Tuning a nanobody against a VOC domain protein

The starting design is a nanobody (VHH) of 113 residues, set against an acidic patch on a VOC domain-containing protein from the Rhizobium/Agrobacterium group. Nothing here was measured: every structure and every effect on binding is a computed prediction.

Target sequence: MAFESILAGIAVADMQRARVWYSAFFDREPDRVPMATDMEWDFPGGSTVQVFKDEDRAGSSSATLVPDDLDAELARLAELGHQPKERSSGKFEVAIFEDMDGNRLVLAEPA

Starting design: DVQLQASGGGSVQAGGSLRLSCVASQNVSSFKSVGWYRQVPGSQRERVALIYKERERYAGSVEGRFTISRDNAKNSIYLQMNNLKPEDSAVYYCRAKLRRKYWGQGTQVTVSS

In silico complex, binder last:
């Protein structure tokens, strides 16, 4: 494999608002803040979500996340006032959240 | 493959108590989460209680009345149900999650007024 890992980029308009939203969503502070316009969270298996400032692209990003237990995350997020915009069932259970800029965070779990 | 055997359902008067048990075919400490769900005919199965990373979470309608627990020595998951109401009547299913979700066969709880 020529590539060792992946970073999924999410464009946001305001880094301070995004830090609050994503720290609550991921239930922890960023693992790194390499620049004032870039925050990163690491996940098992060598993947990273990179939240970065880009006002022109804010709200156009999408990322799919695979939780340990979707129902546990939904219960936790509901206590914080975060409800999914969409839910679906099938071969996968899916819950779609929108961040403060309209970026789509898709939580997916096999049925 | 994981097998879950649920038991402990029955009929009780409103205000009564029941304890549901679910015996797993493998060590319950190996699961990422364990929980109890319930379903009335014509409705979707709903989460009643869940343990994930040692944290218990409950549906609002049962909080303060129901307690989920697990006993690793007995490979068992429990739901203590106190102050039962007629609206708690349902088939109750235990669930365990590793990579996949595994379901028990269900046990009927019926609460009379």
């Amino acid at each position: 494999m020529a590539f060792e890992s992946i970073l999924a980029g999410i464009a946001v308009a305001d880094m301070q608002r995004a830090r609050v939203w994503y720290s609550a969503f991921f239930d922890r502070e960023p693992d790194r803040v390499p620049m004032a316009t870039d925050m990163e969270w690491d996940f098992p298996g060598g993947s990273t979500v990179q939240v970065f400032k880009d006002e022109d692209r804010a709200g156009s990003s999408s990322a799919t996340l695979v939780p340990d237990d979707l129902d546990a995350e939904l219960a936790r997020l509901a206590e914080l006032g975060h409800q999914p915009k969409e839910r679906s069932s099938g071969k996968f259970e899916v819950a779609i959240f929108e961040d403060m800029d309209g970026n789509r965070l898709v939580l997916a779990e096999p049925a | 493959d994981v097998q879950l055997q649920a038991s402990g359902g029955g009929s009780v008067q409103a205000g009564g108590s029941l304890r549901l048990s679910c015996v797993a075919s493998q060590n319950v400490s190996s699961f990422k989460s364990v929980g109890w769900y319930r379903q009335v005919p014509g409705s979707q199965r709903e989460r009643v209680a869940l343990i994930y990373k040692e944290r218990e979470r409950y549906a609002g309608s049962v909080e303060g009345r129901f307690t989920i627990s697990r006993d690793n020595a007995k490979n068992s998951i429990y739901l203590q149900m106190n102050n039962l109401k007629p609206e708690d009547s349902a088939v109750y299913y235990c669930r365990a999650k590793l990579r996949r979700k595994y379901w028990g066969q269900g046990t009927q709880v019926t609460v009379s007024s």

Residues are numbered sequentially along each chain, with no antibody numbering scheme. The target offers a loop carrying Asp68 and Asp69, a helix running from Asp71 to Glu79, and Glu109 on a strand.

From the binder's CDR1, Lys32 forms a salt bridge with the target's Asp68, and Ser33 hydrogen bonds to Asp69. Framework residue Tyr37 hydrogen bonds to the target's Asp71. CDR2 lies along the helix, with Leu50 and Tyr52 against the target's Ala72, and Arg55 and Arg57 paired with its Glu79. In CDR3, Arg95 bridges the target's Asp69 and Asp71, while Lys97 and Lys101 reach its Glu109.

Each variant is built on the best design so far, called the parent sequence, and compared with it.

1. R57E: predicted binding holds steady versus the parent sequence. In CDR2, Arg57 lies against the target's Ala75 and Arg76 and forms a salt bridge with Glu79. Glutamate keeps only the Ala75 contact. Since reversing the charge costs so little, that salt bridge probably contributes little overall. The mutation is not kept.

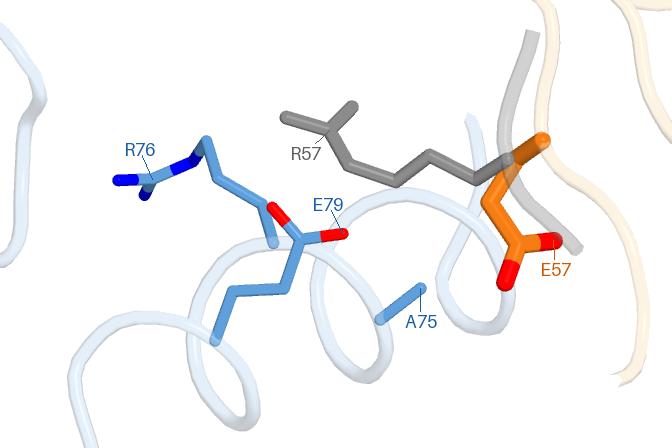
R57E beside the target's Ala75, Arg76 and Glu79, with the old side chain in gray, the new one in orange and target residues in blue. In every panel, a dashed line is a polar contact in that particular model; the text goes by what most predictions agree on, which may be fewer bonds.

2. If the binder is given R57Y, it is expected to bind the target better. Tyrosine gives up the salt bridge but rests against the target's Ala75, Arg76 and Glu79 together. A broad, neutral ring may suit this stretch of helix because it can cover both a positive and a negative side chain while repelling neither. R57Y joins the parent sequence.

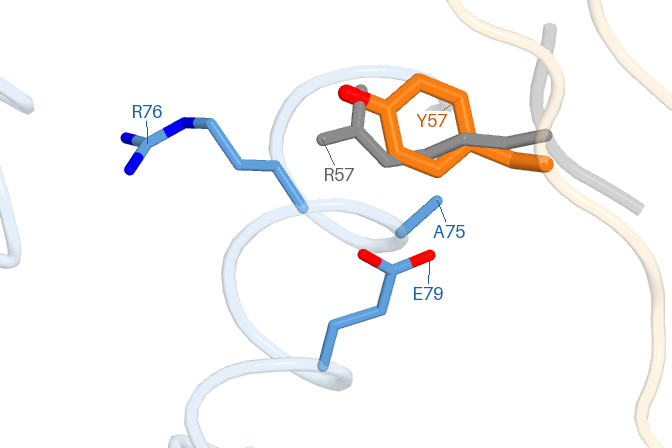
R57Y with the target's Ala75, Arg76 and Glu79.

3. Swapped into the parent sequence, S33T leaves predicted binding about the same. Like serine, threonine at this CDR1 position touches the target's Asp69 and hydrogen bonds to it, so the extra methyl group seems to be tolerated. Elsewhere, the binder's Tyr52 gains a hydrogen bond to the target's Glu73, while salt bridges to Asp68 and Asp71 drop out. Ser33 stays.

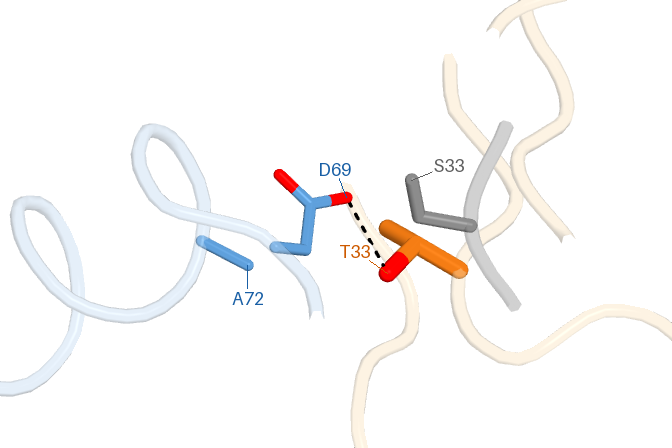
S33T with the target's Asp69 and Ala72.

4. Against the parent sequence, the R95D variant loses on predicted affinity. Arg95 in CDR3 pairs with both Asp69 and Asp71 of the target, whereas aspartate makes no lasting contact. A short, negative side chain is an unlikely partner for these carboxylates. The binder's Lys101 picks up a salt bridge to the target's Asp71, apparently without making up the difference, and Arg95 is retained.

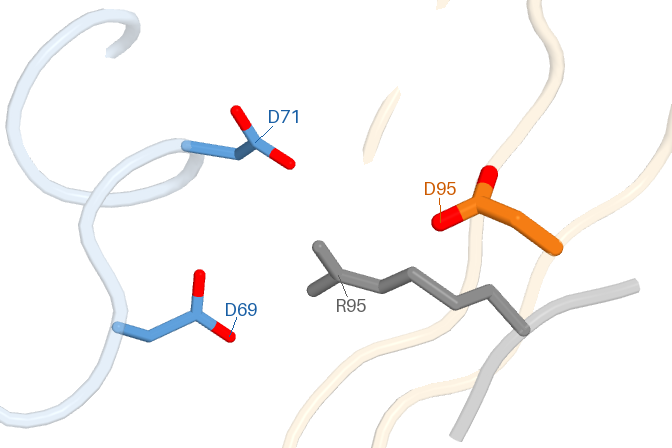
R95D with the target's Asp69 and Asp71.

5. The modelled interaction between the target and the R95H variant suffers. Histidine manages a hydrogen bond to the target's Asp71, but arginine's salt bridges are gone. Histidine is shorter and mostly uncharged at neutral pH, which suggests that a polar contact alone cannot replace a positive charge with long reach. The parent sequence is unchanged.

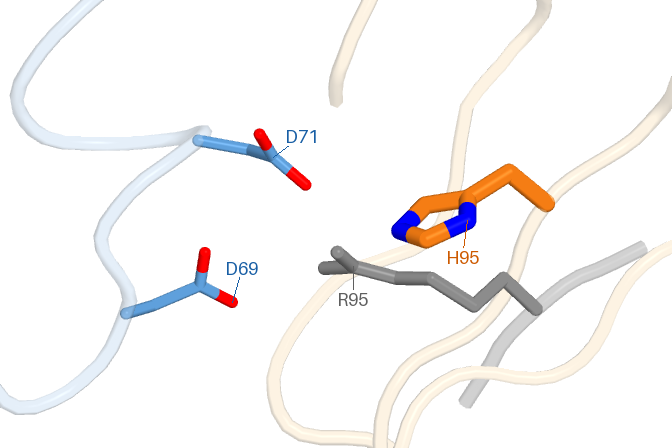
R95H with the target's Asp69 and Asp71.

6. Y52V: computed binding deteriorates sharply versus the parent sequence. Tyr52 in CDR2 hydrogen bonds to the target's Asp68 and lies across Asp68, Asp69 and Ala72. Valine touches only Ala72, and the binder's Lys97 also loses its salt bridge to the target's Glu109. A small hydrophobic group seems unable to span loop and helix as the ring and its hydroxyl do. Tyr52 stays.

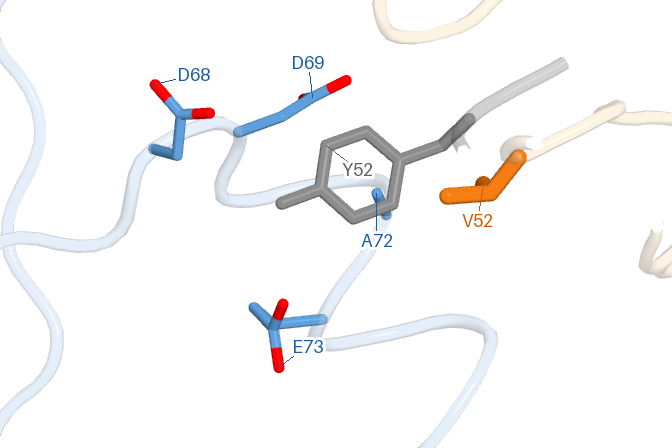
Y52V with the target's Asp68, Asp69, Ala72 and Glu73.

7. If the binder is given K97Q, it is predicted to bind the target about as well as before. Lys97 in CDR3 hydrogen bonds to the backbone of the target's Asp68, touches Asp69 and pairs with Glu109. Glutamine retains only the Asp69 contact. Meanwhile the binder's framework Arg47 engages the target's Asp71 as other contacts there fall away. Either that shift compensates or the lysine's bonds matter little. The mutation is set aside.

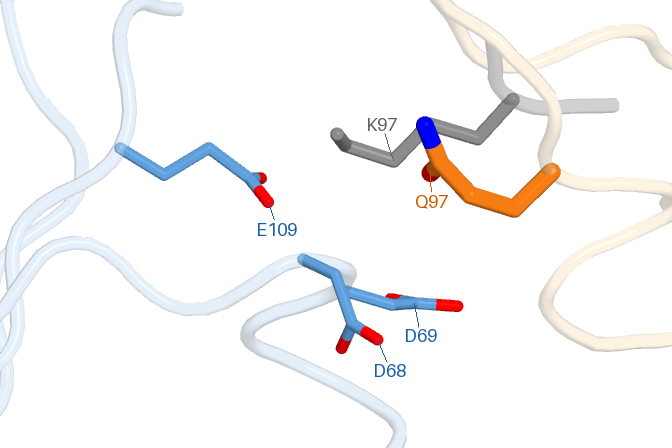
K97Q with the target's Asp68, Asp69 and Glu109.

8. Swapped into the parent sequence, L50Y severely impairs predicted binding. Leu50 in CDR2 sits against the target's Asp71 and Ala72, near the start of the helix. With tyrosine there, the binder has no reliable placement on the target, so no new contacts can be described. The ring may simply be too bulky for the space. Leu50 remains.

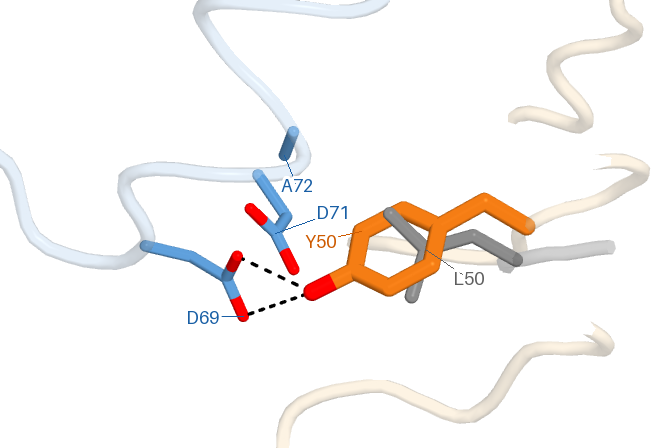
L50Y with the target's Asp69, Asp71 and Ala72.

9. Against the parent sequence, the R95L variant comes out behind on computed affinity. Leucine only grazes the target's Asp71 and cannot form arginine's salt bridges. The binder's Lys97 now pairs with the target's Asp69, but lets go of the Asp68 backbone. Hydrophobic bulk appears to be a poor substitute for charge between these aspartates, and the mutation is dropped.

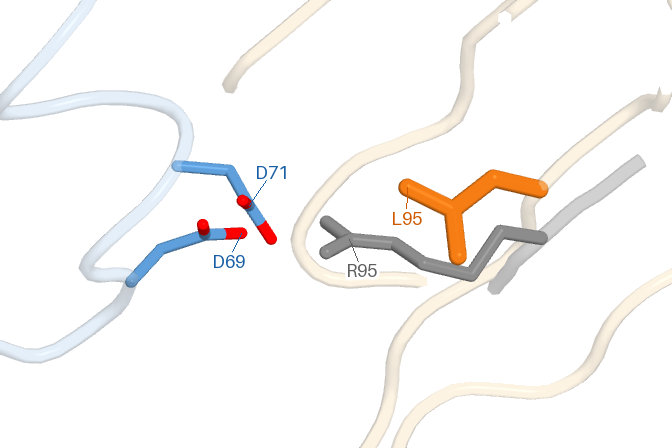
R95L with the target's Asp69 and Asp71.

10. The modelled interaction between the target and the K53R variant benefits. Lys53 in CDR2 has no consistent partner, while arginine forms salt bridges with the target's Asp68 and Glu73. The charge is the same, so the gain plausibly comes from arginine's longer reach and broad guanidinium group, which can serve both carboxylates. Other contacts shift too: the binder's Arg47 takes over from Arg95 at the target's Asp71, Leu50 loses touch with that aspartate, and the binder's Lys32 stops pairing with Asp68. K53R is carried forward alongside R57Y.

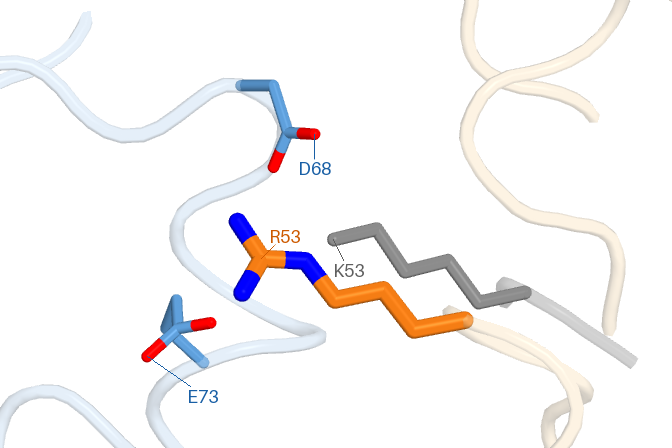
K53R with the target's Asp68 and Glu73.

11. Y52K: predicted binding falls far below that of the parent sequence. The binder's Tyr52 now hydrogen bonds to the target's Asp68 and Glu73 and lies against both, as well as Ala72. Lysine keeps the Ala72 contact and forms salt bridges with the same acids, but the neighboring Arg53 loses its own. The new charge seems to compete for partners already taken, while giving up the ring's broad surface. Tyr52 is kept.

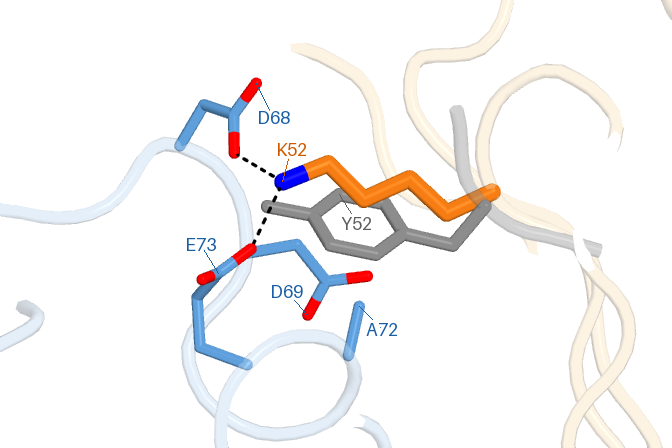
Y52K with the target's Asp68, Asp69, Ala72 and Glu73.

12. If the binder is given V34T, it is expected to bind the target much as before. Neither valine nor the similarly shaped threonine makes a sustained contact from this CDR1 position. The binder's Arg53 loses its salt bridge to the target's Asp68, with no evident cost. Val34 stays.

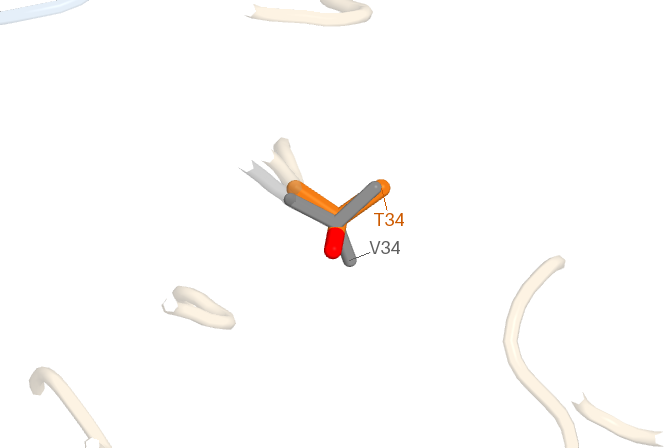
V34T, with no target residue close enough to be drawn.

13. Swapped into the parent sequence, R95T weakens computed binding. The binder's Arg95 now pairs only with the target's Asp69, and the short, neutral threonine finds no stable partner. At the target's Asp71, the binder's Lys101 gains a salt bridge as Arg47 loses one. Like the other replacements here, threonine points to a need for a long, positive side chain, and Arg95 remains.

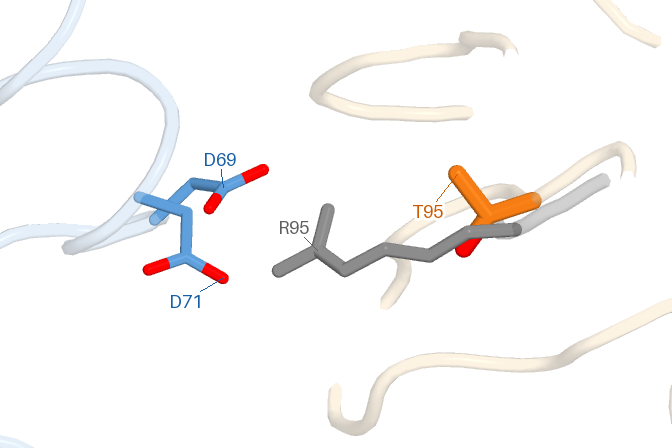
R95T with the target's Asp69 and Asp71.

14. Against the parent sequence, the Y52D variant loses heavily on predicted affinity. Aspartate still touches the target's Ala72, but it lacks tyrosine's hydrogen bonds and puts a negative charge beside Glu73, which also loses its salt bridge with the binder's Arg53. Repulsion may contribute, but valine and lysine fare very poorly too, so the missing tyrosine is the likelier common cause. The mutation is discarded.

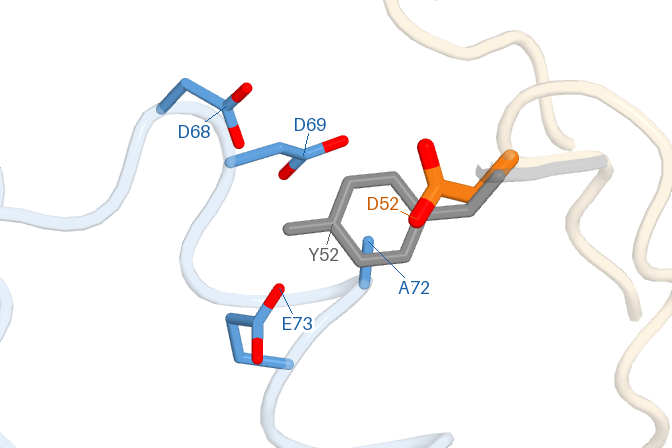
Y52D with the target's Asp68, Asp69, Ala72 and Glu73.

15. The modelled interaction between the target and the S33R variant suffers greatly. Serine's hydrogen bond to the target's Asp69 disappears. Arginine instead presses against Asp68 and Asp69 and forms a salt bridge with Asp68, which the binder's Lys32 no longer touches. The new contacts look favorable and do not explain the drop by themselves. Since threonine is tolerated, the position may need a small side chain with a hydroxyl. Ser33 is retained.

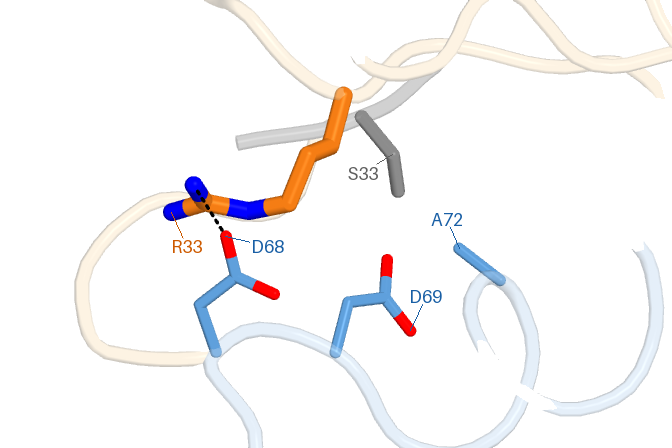
S33R with the target's Asp68, Asp69 and Ala72.

16. L50G: predicted binding deteriorates steeply versus the parent sequence. Glycine removes leucine's contact with the target's Ala72 and offers nothing in its place. The binder's Tyr37 and Arg47 loosen their hold on the target's Asp71, and its Tyr52 loses the hydrogen bond to Glu73, although Arg95 regains Asp71. Taken with L50Y, this suggests a snug space that a medium-sized hydrophobic side chain fills well. Leu50 stays.

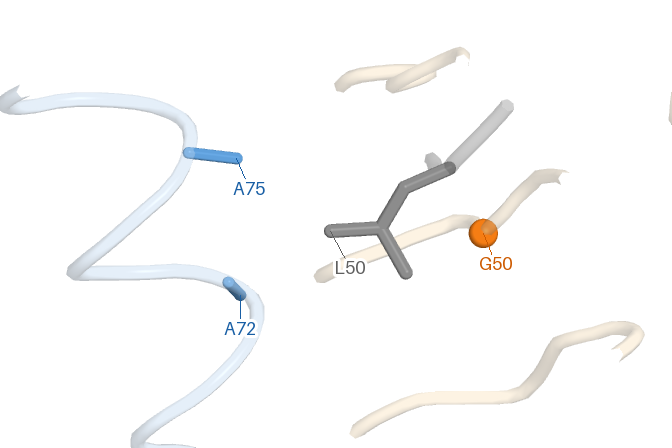
L50G with the target's Ala72 and Ala75.

The best design overall carries K53R + R57Y. It is predicted to bind far better than the starting design, and its interface is modelled with confidence.

Final design: DVQLQASGGGSVQAGGSLRLSCVASQNVSSFKSVGWYRQVPGSQRERVALIYREREYYAGSVEGRFTISRDNAKNSIYLQMNNLKPEDSAVYYCRAKLRRKYWGQGTQVTVSS

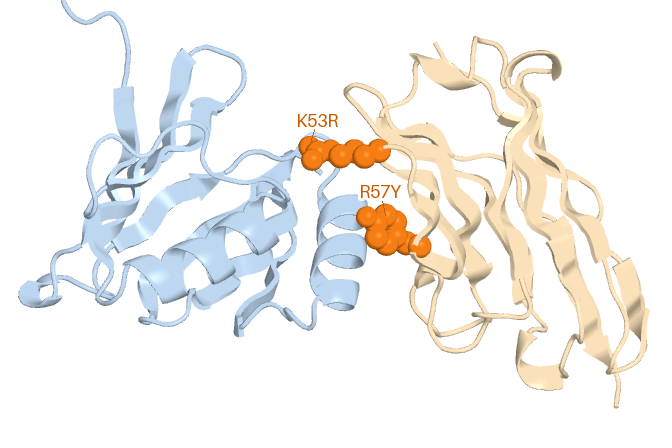
The whole final complex, with the target in pale blue, the binder in pale orange and the side chains that differ from the start as orange spheres.

For this target, the predictions favor a binder that covers the helix and places positive charge precisely on the acids around it. The binder positions most sensitive to change are 33, 50, 52 and 95. They favor serine or threonine at 33 for the target's Asp69, leucine at 50 against Ala72, tyrosine at 52 between Asp68 and Glu73, and arginine at 95 beside Asp69. The predicted gains come from arginine at 53, reaching the target's Asp68 and Glu73, and tyrosine at 57, covering its Ala75, Arg76 and Glu79. The binder's Tyr37 and Arg47 hold the target's Asp71, though neither was varied, while positions 34 and 97 tolerate the one substitution tried at each.

The predictions argue against much larger or smaller residues at binder position 50, against replacing Tyr52, and against short, neutral or acidic side chains at 95. They also discourage adding positive charge just because the patch is acidic: lysine at 52 and arginine at 33 both form salt bridges, yet both are predicted to bind far worse.